# Fitting a helical minibinder to a Haloferax cupin

The binder covers a patch of β-strands and loops on a cupin type-2 domain-containing protein from Haloferax. This surface mixes small residues and exposed backbone with a proline, a tryptophan and charges of both signs.

Target sequence: MSDSRPEPVVKRSADIEYEAVGAADGMSKGVLVSEADGAPNFAIRRFVLDSGASVPKHTNEVEHEQYVLSGRYVVGIGDEEYEVEAGDSLLIPAGVVHWYRNESDEEGSFLCAVPNGDDAIELAGDADA

Starting binder, 78 residues: SLFKRRILREFQEFIEGAAKIPDPKLAEELALQKWLALNKEVEQNEDLSKKEKREIRRELHDMMNKFKDMLEERKRQQ

Structure prediction before any mutation:
Amino acid sequence: MSDSRPEPVVKRSADIEYEAVGAADGMSKGVLVSEADGAPNFAIRRFVLDSGASVPKHTNEVEHEQYVLSGRYVVGIGDEEYEVEAGDSLLIPAGVVHWYRNESDEEGSFLCAVPNGDDAIELAGDADA
Amino acid sequence: SLFKRRILREFQEFIEGAAKIPDPKLAEELALQKWLALNKEVEQNEDLSKKEKREIRRELHDMMNKFKDMLEERKRQQ
């Protein structure tokens, strides 16, 4: 009987493939560890916001937990705007409208944890962040 | 500038037309595709400074968000 438990995984940062987010201007996404690697409960993704990047209002069916890795940019959540910077943590609840704008000259980036769920959201061209 | 005014007028006219589409998901998708194309045109304009590009992209962002607000309001009224 083959072992059905997931194997340990270490993925090297240089091996992560980044793809442009289709519903955004200047945002790219790298899937770090996810269900595809055998992670049973949630995925960790890294998003990059180029200088001048813009992501219009959208919602997601699941909540997103975020940690800002670099840069300084603006996040709209519901009716409020927040300027965030490296070291900040965010919760974007499921169904809450949000958007991003990087008006600085520097790249921004954040980690995003999301519960496992319907992968079709990523294929429908939603911002996924 | 003449370029900035053309870009913003072009998007404004597009979303005014898209607002007439009964299916809000289709209206949003078409507006998003136009929005992306215009942002790419701004990015590729080598005669613009970084500051000018950011200004135009910010205005396009605000217009798109306002359009999405309008579509969401319409959905609530149906």

The binder's second helix lies against the target loop around A23 and D25. Its third helix crosses the target's G52 to K57 and W99 to D105 stretches. Each variant is built on the best design so far, the working design, and compared with it. All structures and outcomes here are computed predictions, untested by experiment.

## N65Q

What does lengthening this helix 3 amide do?

Result: The variant is predicted to bind much more weakly. N65 hydrogen-bonds to the backbone of target K57, and with glutamine the binder cannot be placed reliably. A backbone partner has little freedom to move, so the extra carbon probably spoils the fit.

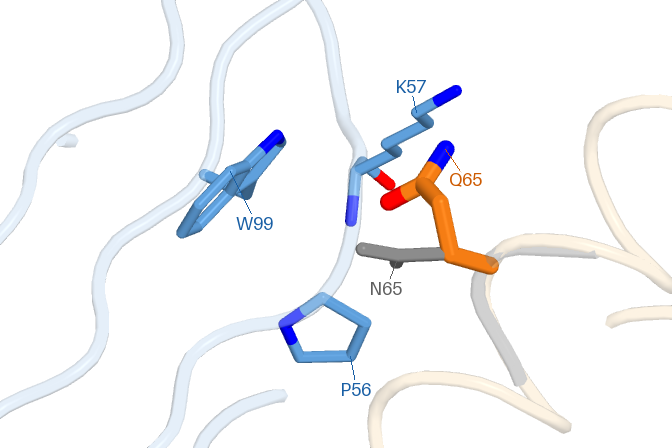
N65Q overlaid on the earlier pose near target P56, K57 and W99, with the old side chain gray, the new one orange and target residues blue. Only one of the repeated predictions is pictured each time, with dashes for its possible hydrogen bonds; the description keeps to bonds found in a majority of the models.

## E28Y

How does tyrosine compare with glutamate on helix 2?

Result: Predicted binding is tighter, and E28Y enters the working design. The glutamate has no stable partner, whereas tyrosine hydrogen-bonds to the backbone of target K57, plausibly thanks to its reach. Binder K68 loses its own bond to that backbone, and binder H61 trades a hydrogen bond to target S54 for one to the V55 backbone.

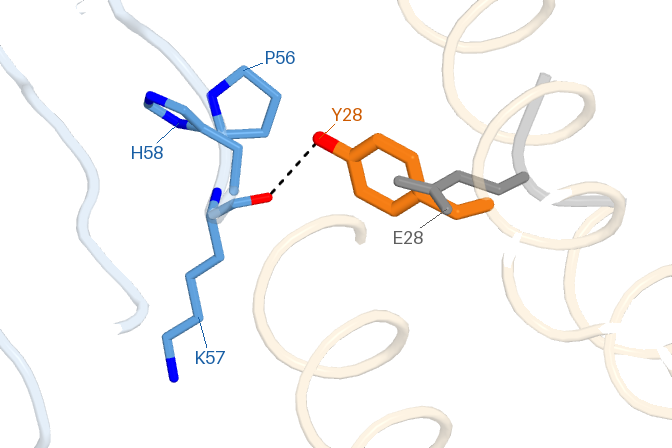
E28Y beside target P56, K57 and H58.

## W35F

What happens with a smaller aromatic ring on helix 2?

Result: This variant is expected to bind more weakly. Tryptophan spans target A24, D25 and P56, while phenylalanine reaches only P56. The larger ring seems better suited to bridging the two loops, and W35 stays.

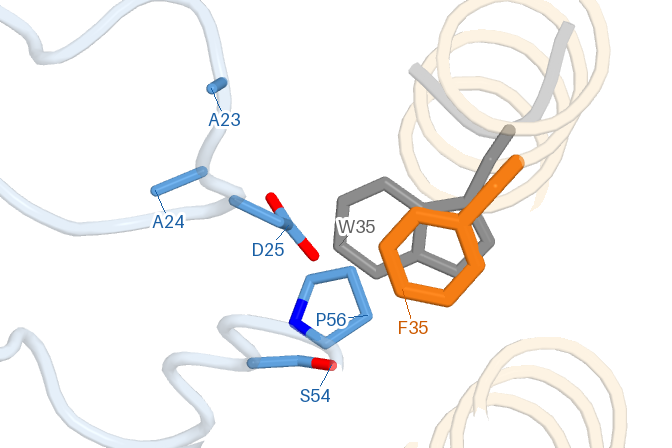
W35F among target A23, A24, D25, S54 and P56.

## L30V and E43K

How does helix 2 take a shorter hydrophobic residue and a charge reversal?

Result: The pair is predicted to bind more tightly, and both mutations carry forward. K43 forms a salt bridge with target D25, where glutamate has no lasting contact, and binder K50 gains one with target D105. Neither residue at position 30 engages the target. Charge matching is the likely benefit, though the pair does not isolate it.

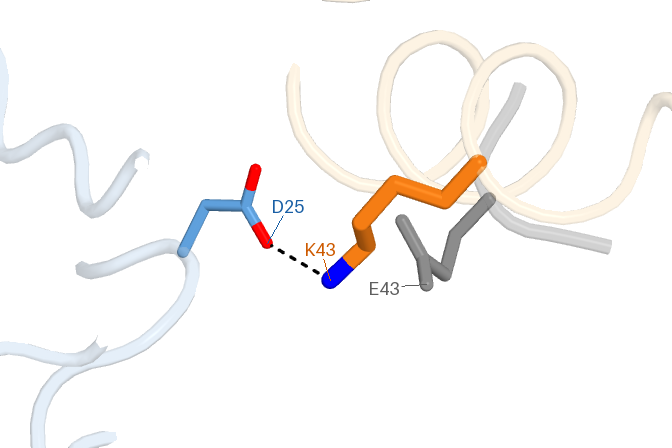
E43K next to target D25.

## K43H and K50S

What if lysines on helices 2 and 3 become histidine and serine?

Result: Modelled binding is weaker. H43 still touches and hydrogen-bonds to target D25, but the salt bridge is gone, as is position 50's bridge to target D105. Removing positive charge near these aspartates probably hurts, although either mutation could be responsible.

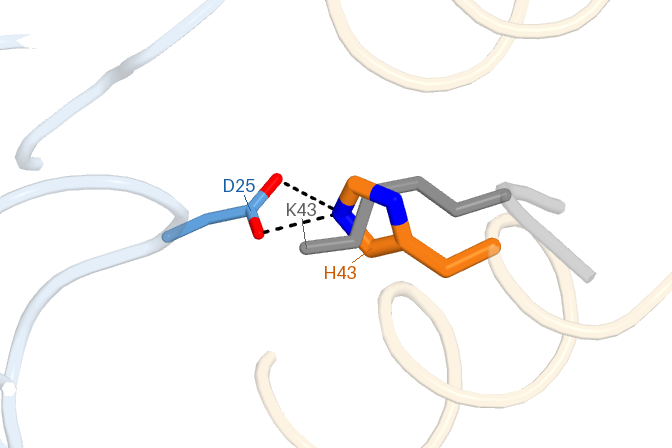
K43H next to target D25.

## H61L and D62Q

Can leucine and glutamine stand in for these helix 3 neighbours?

Result: The variant is predicted to bind far more weakly, with no dependable placement. In the working design, H61 rests against target W99 and R101 and hydrogen-bonds to S54 and R101, while binder D62 pairs with R101's charge. Leucine cannot make those hydrogen bonds and glutamine is neutral, so both may contribute.

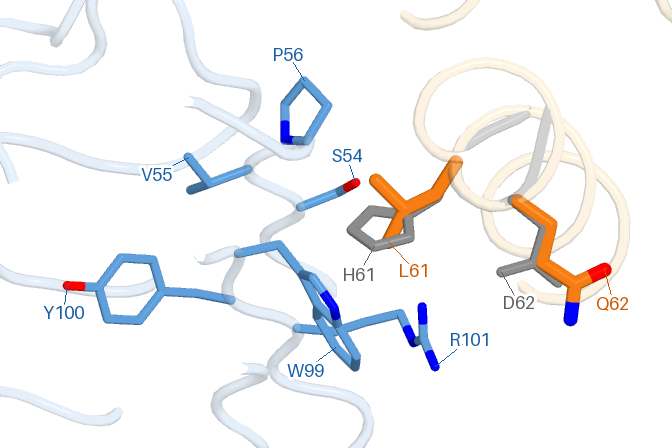
H61L and D62Q overlaid on the earlier pose near target S54, P56, W99 and R101.

## L32F and R58D

What comes of a ring on helix 2 and an acid on helix 3?

Result: Computed binding is much weaker, and the complex is uncertain. L32 normally sits against target A23 and G125, where a ring may fit poorly. Binder R58 forms a salt bridge with target E103, which aspartate would tend to repel.

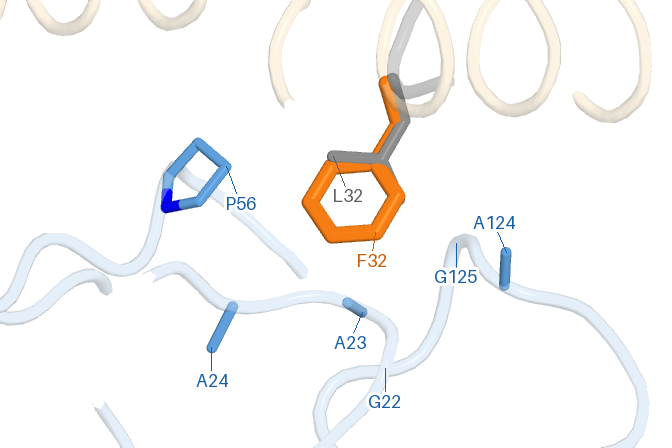
L32F overlaid on the earlier pose near target A23, P56 and G125.

## Y28R and E29D

How do arginine and a shorter acid fare on helix 2?

Result: This pair is expected to bind much more weakly. Y28 bonds to the target's K57 backbone and touches G125, while binder E29 only grazes target A124. Arginine may be unwelcome near the positive K57, but there is no trustworthy structure in which to check.

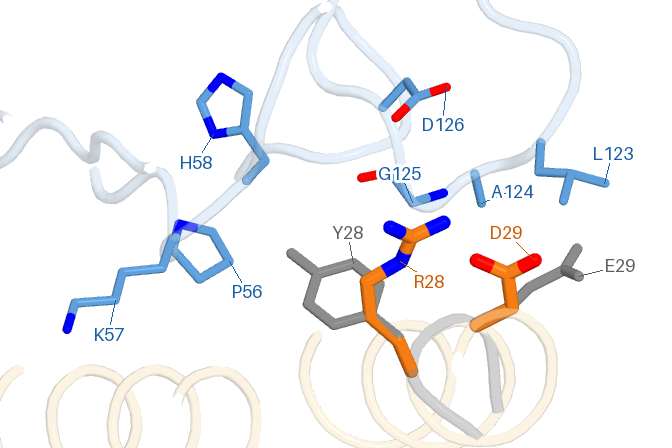
Y28R and E29D overlaid on the earlier pose near target K57, A124, G125 and D126.

## E29D and M64V

What if E29D comes with a smaller residue on helix 3 instead?

Result: Predicted binding is about the same, so neither is kept. V64 preserves methionine's contact with target P56, and D29 gives up only a glancing touch on target A124. Tolerance of E29D here points toward Y28R as the main problem in the previous variant.

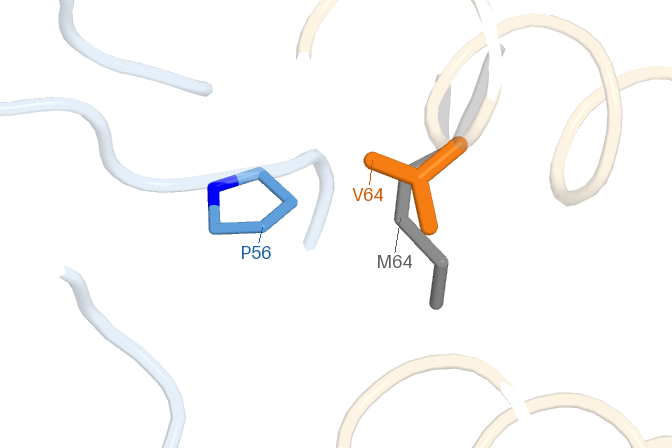
M64V beside target P56.

## Y28W and H61W

What does a tryptophan on each contacting helix do?

Result: Modelled affinity hardly changes, and the working design stands. W28 leans on target P56 in place of bonding to K57. W61 covers target S54, P56, W99 and R101, exchanging histidine's hydrogen bonds for one to the V55 backbone. The broader packing may offset the lost bonds.

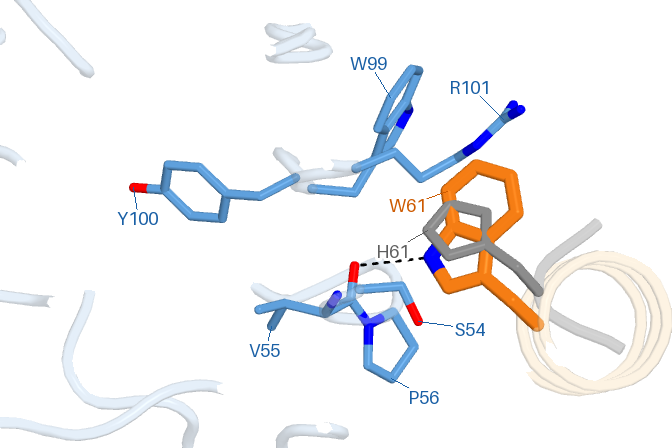
H61W among target S54, V55, P56, W99 and R101.

## Y28E and L36K

What follows from restoring glutamate and adding a lysine on helix 2?

Result: The variant is predicted to bind about as tightly and is not adopted. Position 28 loses its contacts with target K57 and G125. K36 hydrogen-bonds to the backbone of target G22, in a loop that leucine only brushes, which might compensate.

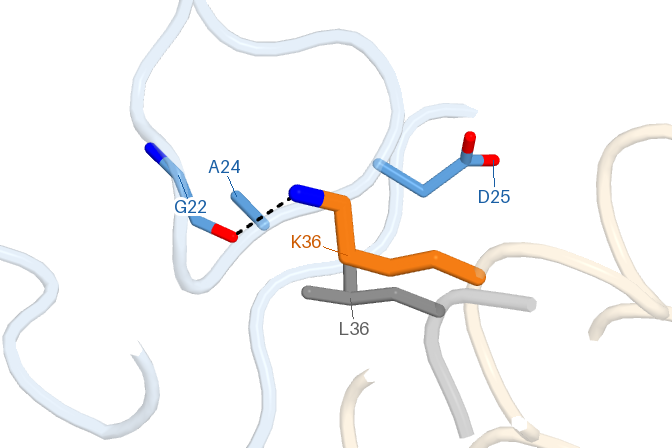
L36K near target G22, A24 and D25.

## R6E and Y28E

And if Y28E accompanies a charge reversal on helix 1?

Result: Predicted binding again holds level, and neither mutation is kept. Position 6 has no regular target contact either way, while E28 loses tyrosine's contacts and sits near the like-charged target D126. The contacts do not explain why this costs so little.

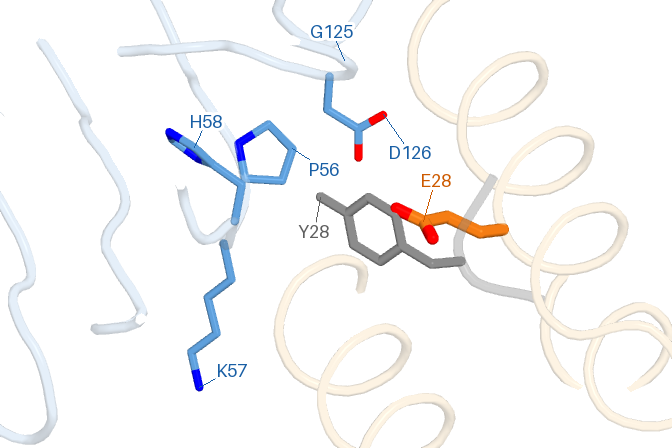
Y28E near target K57, G125 and D126.

## R58E

What does a lone charge reversal on helix 3 do?

Result: The binder is predicted to bind far more weakly, with no convincing docked arrangement. R58 lies against target R101, despite their shared charge, and forms a salt bridge with target E103. Glutamate might seem a good partner for R101, but the outcome suggests that arginine's packing and its pairing with E103 matter more.

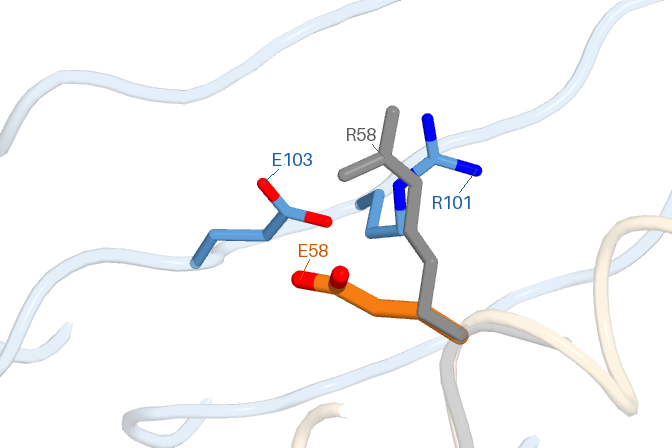
R58E overlaid on the earlier pose beside target R101 and E103.

## Y28T and D69Y

What happens when helix 2 loses a tyrosine and helix 3 gains one?

Result: Expected binding is much weaker, and the binder's position is unresolved. Both original residues hold target K57, Y28 by its backbone and D69 through a salt bridge. Threonine is short and tyrosine uncharged, so the pair may release both holds at once.

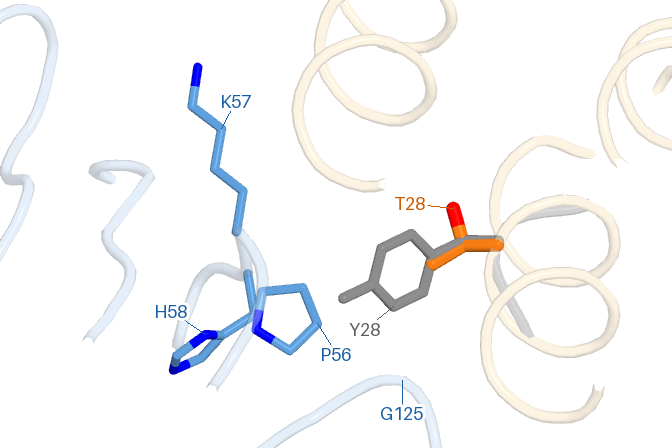
Y28T overlaid on the earlier pose near target P56, K57, H58 and G125.

## L32F and K68Q

How does L32F behave alongside a glutamine on helix 3?

Result: The variant is predicted to bind much more weakly. F32 keeps target A23 but swaps G125 for G22 and P56, while Q68 still touches target K57. Binder Y28, K50 and H61 lose polar links to target K57, D105 and R101, respectively. The ring may nudge the binder out of position, though K68Q could share the blame.

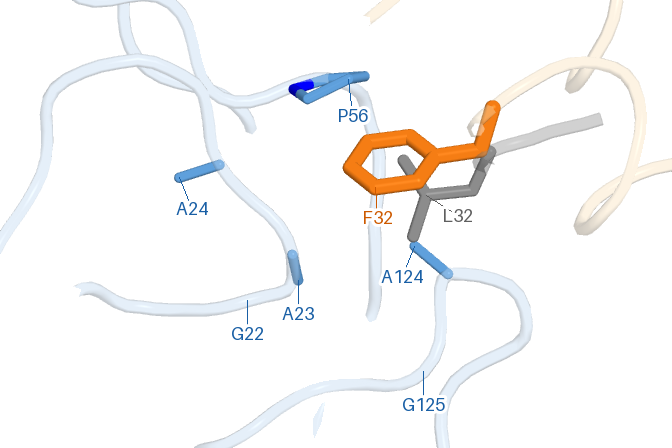
L32F among target G22, A23, P56 and G125.

## Y28E and K50L

What if Y28E is paired with a leucine on helix 3?

Result: Computed affinity is essentially unchanged, so the working design stays. E28 lets go of target K57 and G125, and L50 cannot form the salt bridge with target D105. That bridge looks dispensable, which makes K43H the likelier cause of the earlier loss with K50S.

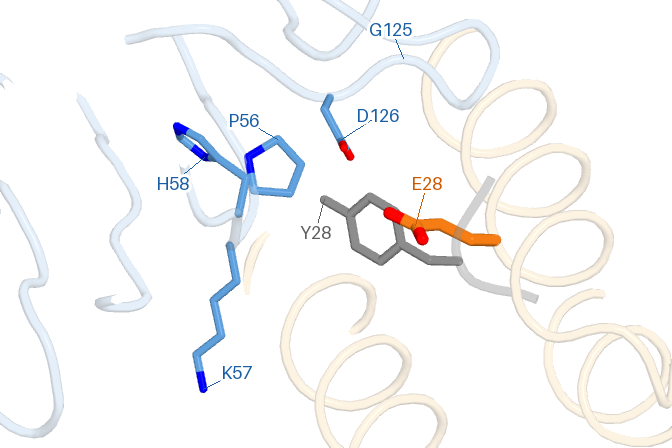
Y28E beside target P56, K57, G125 and D126.

## Y28E and K43E

What does returning both helix 2 positions to glutamate do?

Result: This variant is predicted to bind more weakly. Neither glutamate finds a stable partner, so the links to target K57 and D25 from these positions disappear. Since Y28E is tolerated in other pairings, losing the K43 salt bridge is the more probable cause.

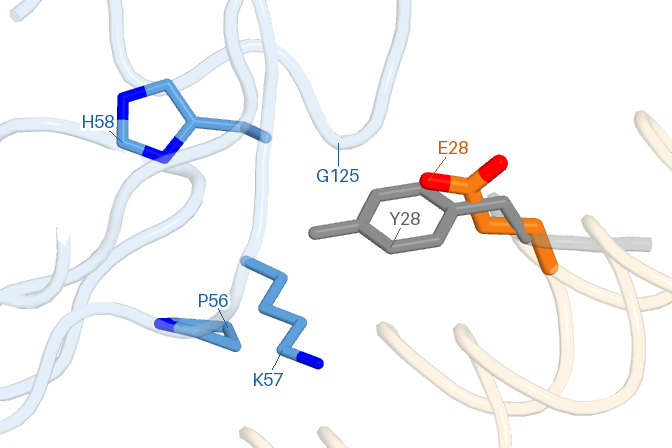
Y28E near target P56, K57, H58 and G125.

## I15L and P24L

What do new leucines in helices 1 and 2 change?

Result: The pair is predicted to bind more tightly, and both are kept. Neither position makes steady contact with the target, before or after. Elsewhere, binder W35 shifts from target S54 to A24, and binder H61 gains packing against target S54 and V55. Replacing proline may steady helix 2, but the contacts cannot establish that or separate the two mutations.

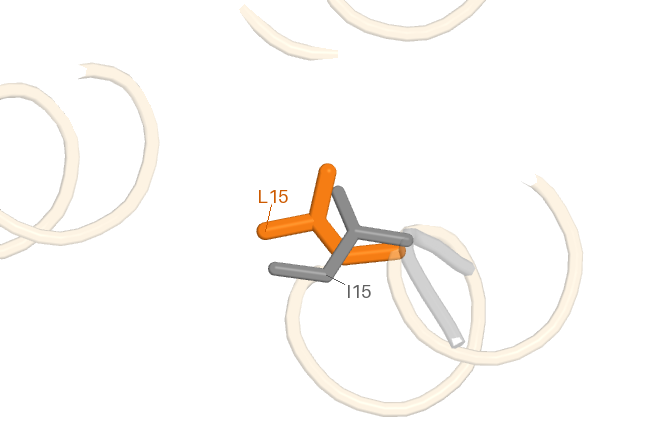
I15L, with no target residue close enough to draw.

## The resulting design

The best design carries I15L, P24L, E28Y, L30V and E43K. It is predicted to bind much more tightly than the starting binder, and its interface is modelled with confidence.

Final sequence: SLFKRRILREFQEFLEGAAKIPDLKLAYEVALQKWLALNKEVKQNEDLSKKEKREIRRELHDMMNKFKDMLEERKRQQ

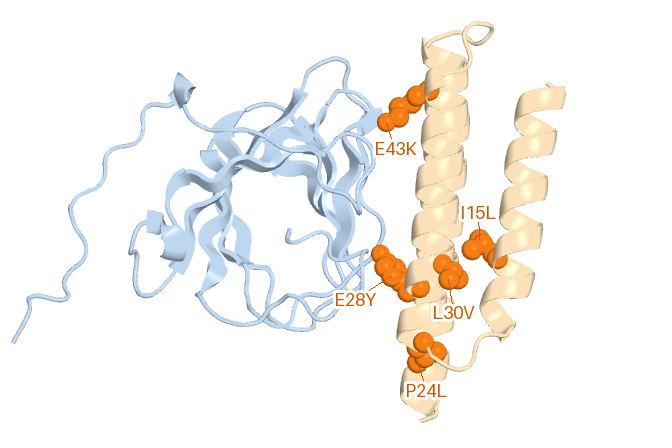
The whole final complex, with the target pale blue, the binder pale orange and side chains that differ from the start as orange spheres.

## What this target wants from a binder

The predictions favor positive side chains facing the target's acids: binder K43 and R57 at target D25, binder R58 at target E103, and binder R54 at target D105. The evidence is strongest for R58, followed by K43, while R54 and R57 are never mutated.

Around target K57, they favor an asparagine at binder position 65 to meet the backbone, with D69 probably helping through its charge. Binder Y28 improves predicted binding when introduced, though later variants do about as well without it.

For packing, the predictions favor a broad tryptophan at binder position 35 and probably leucine at 32. Position 61, over target W99 and R101, appears to suit a ring that can hydrogen-bond, either histidine or tryptophan. Position 64 accepts methionine or valine against target P56. Mutations away from the interface can help too.

The changes to avoid, by these predictions, are an acid at binder position 58, a longer amide at 65 and a smaller ring at 35. L32F, Y28R, loss of the charge at 43, H61L with D62Q, and Y28T with D69Y also look unfavorable, although that evidence comes only from paired mutations.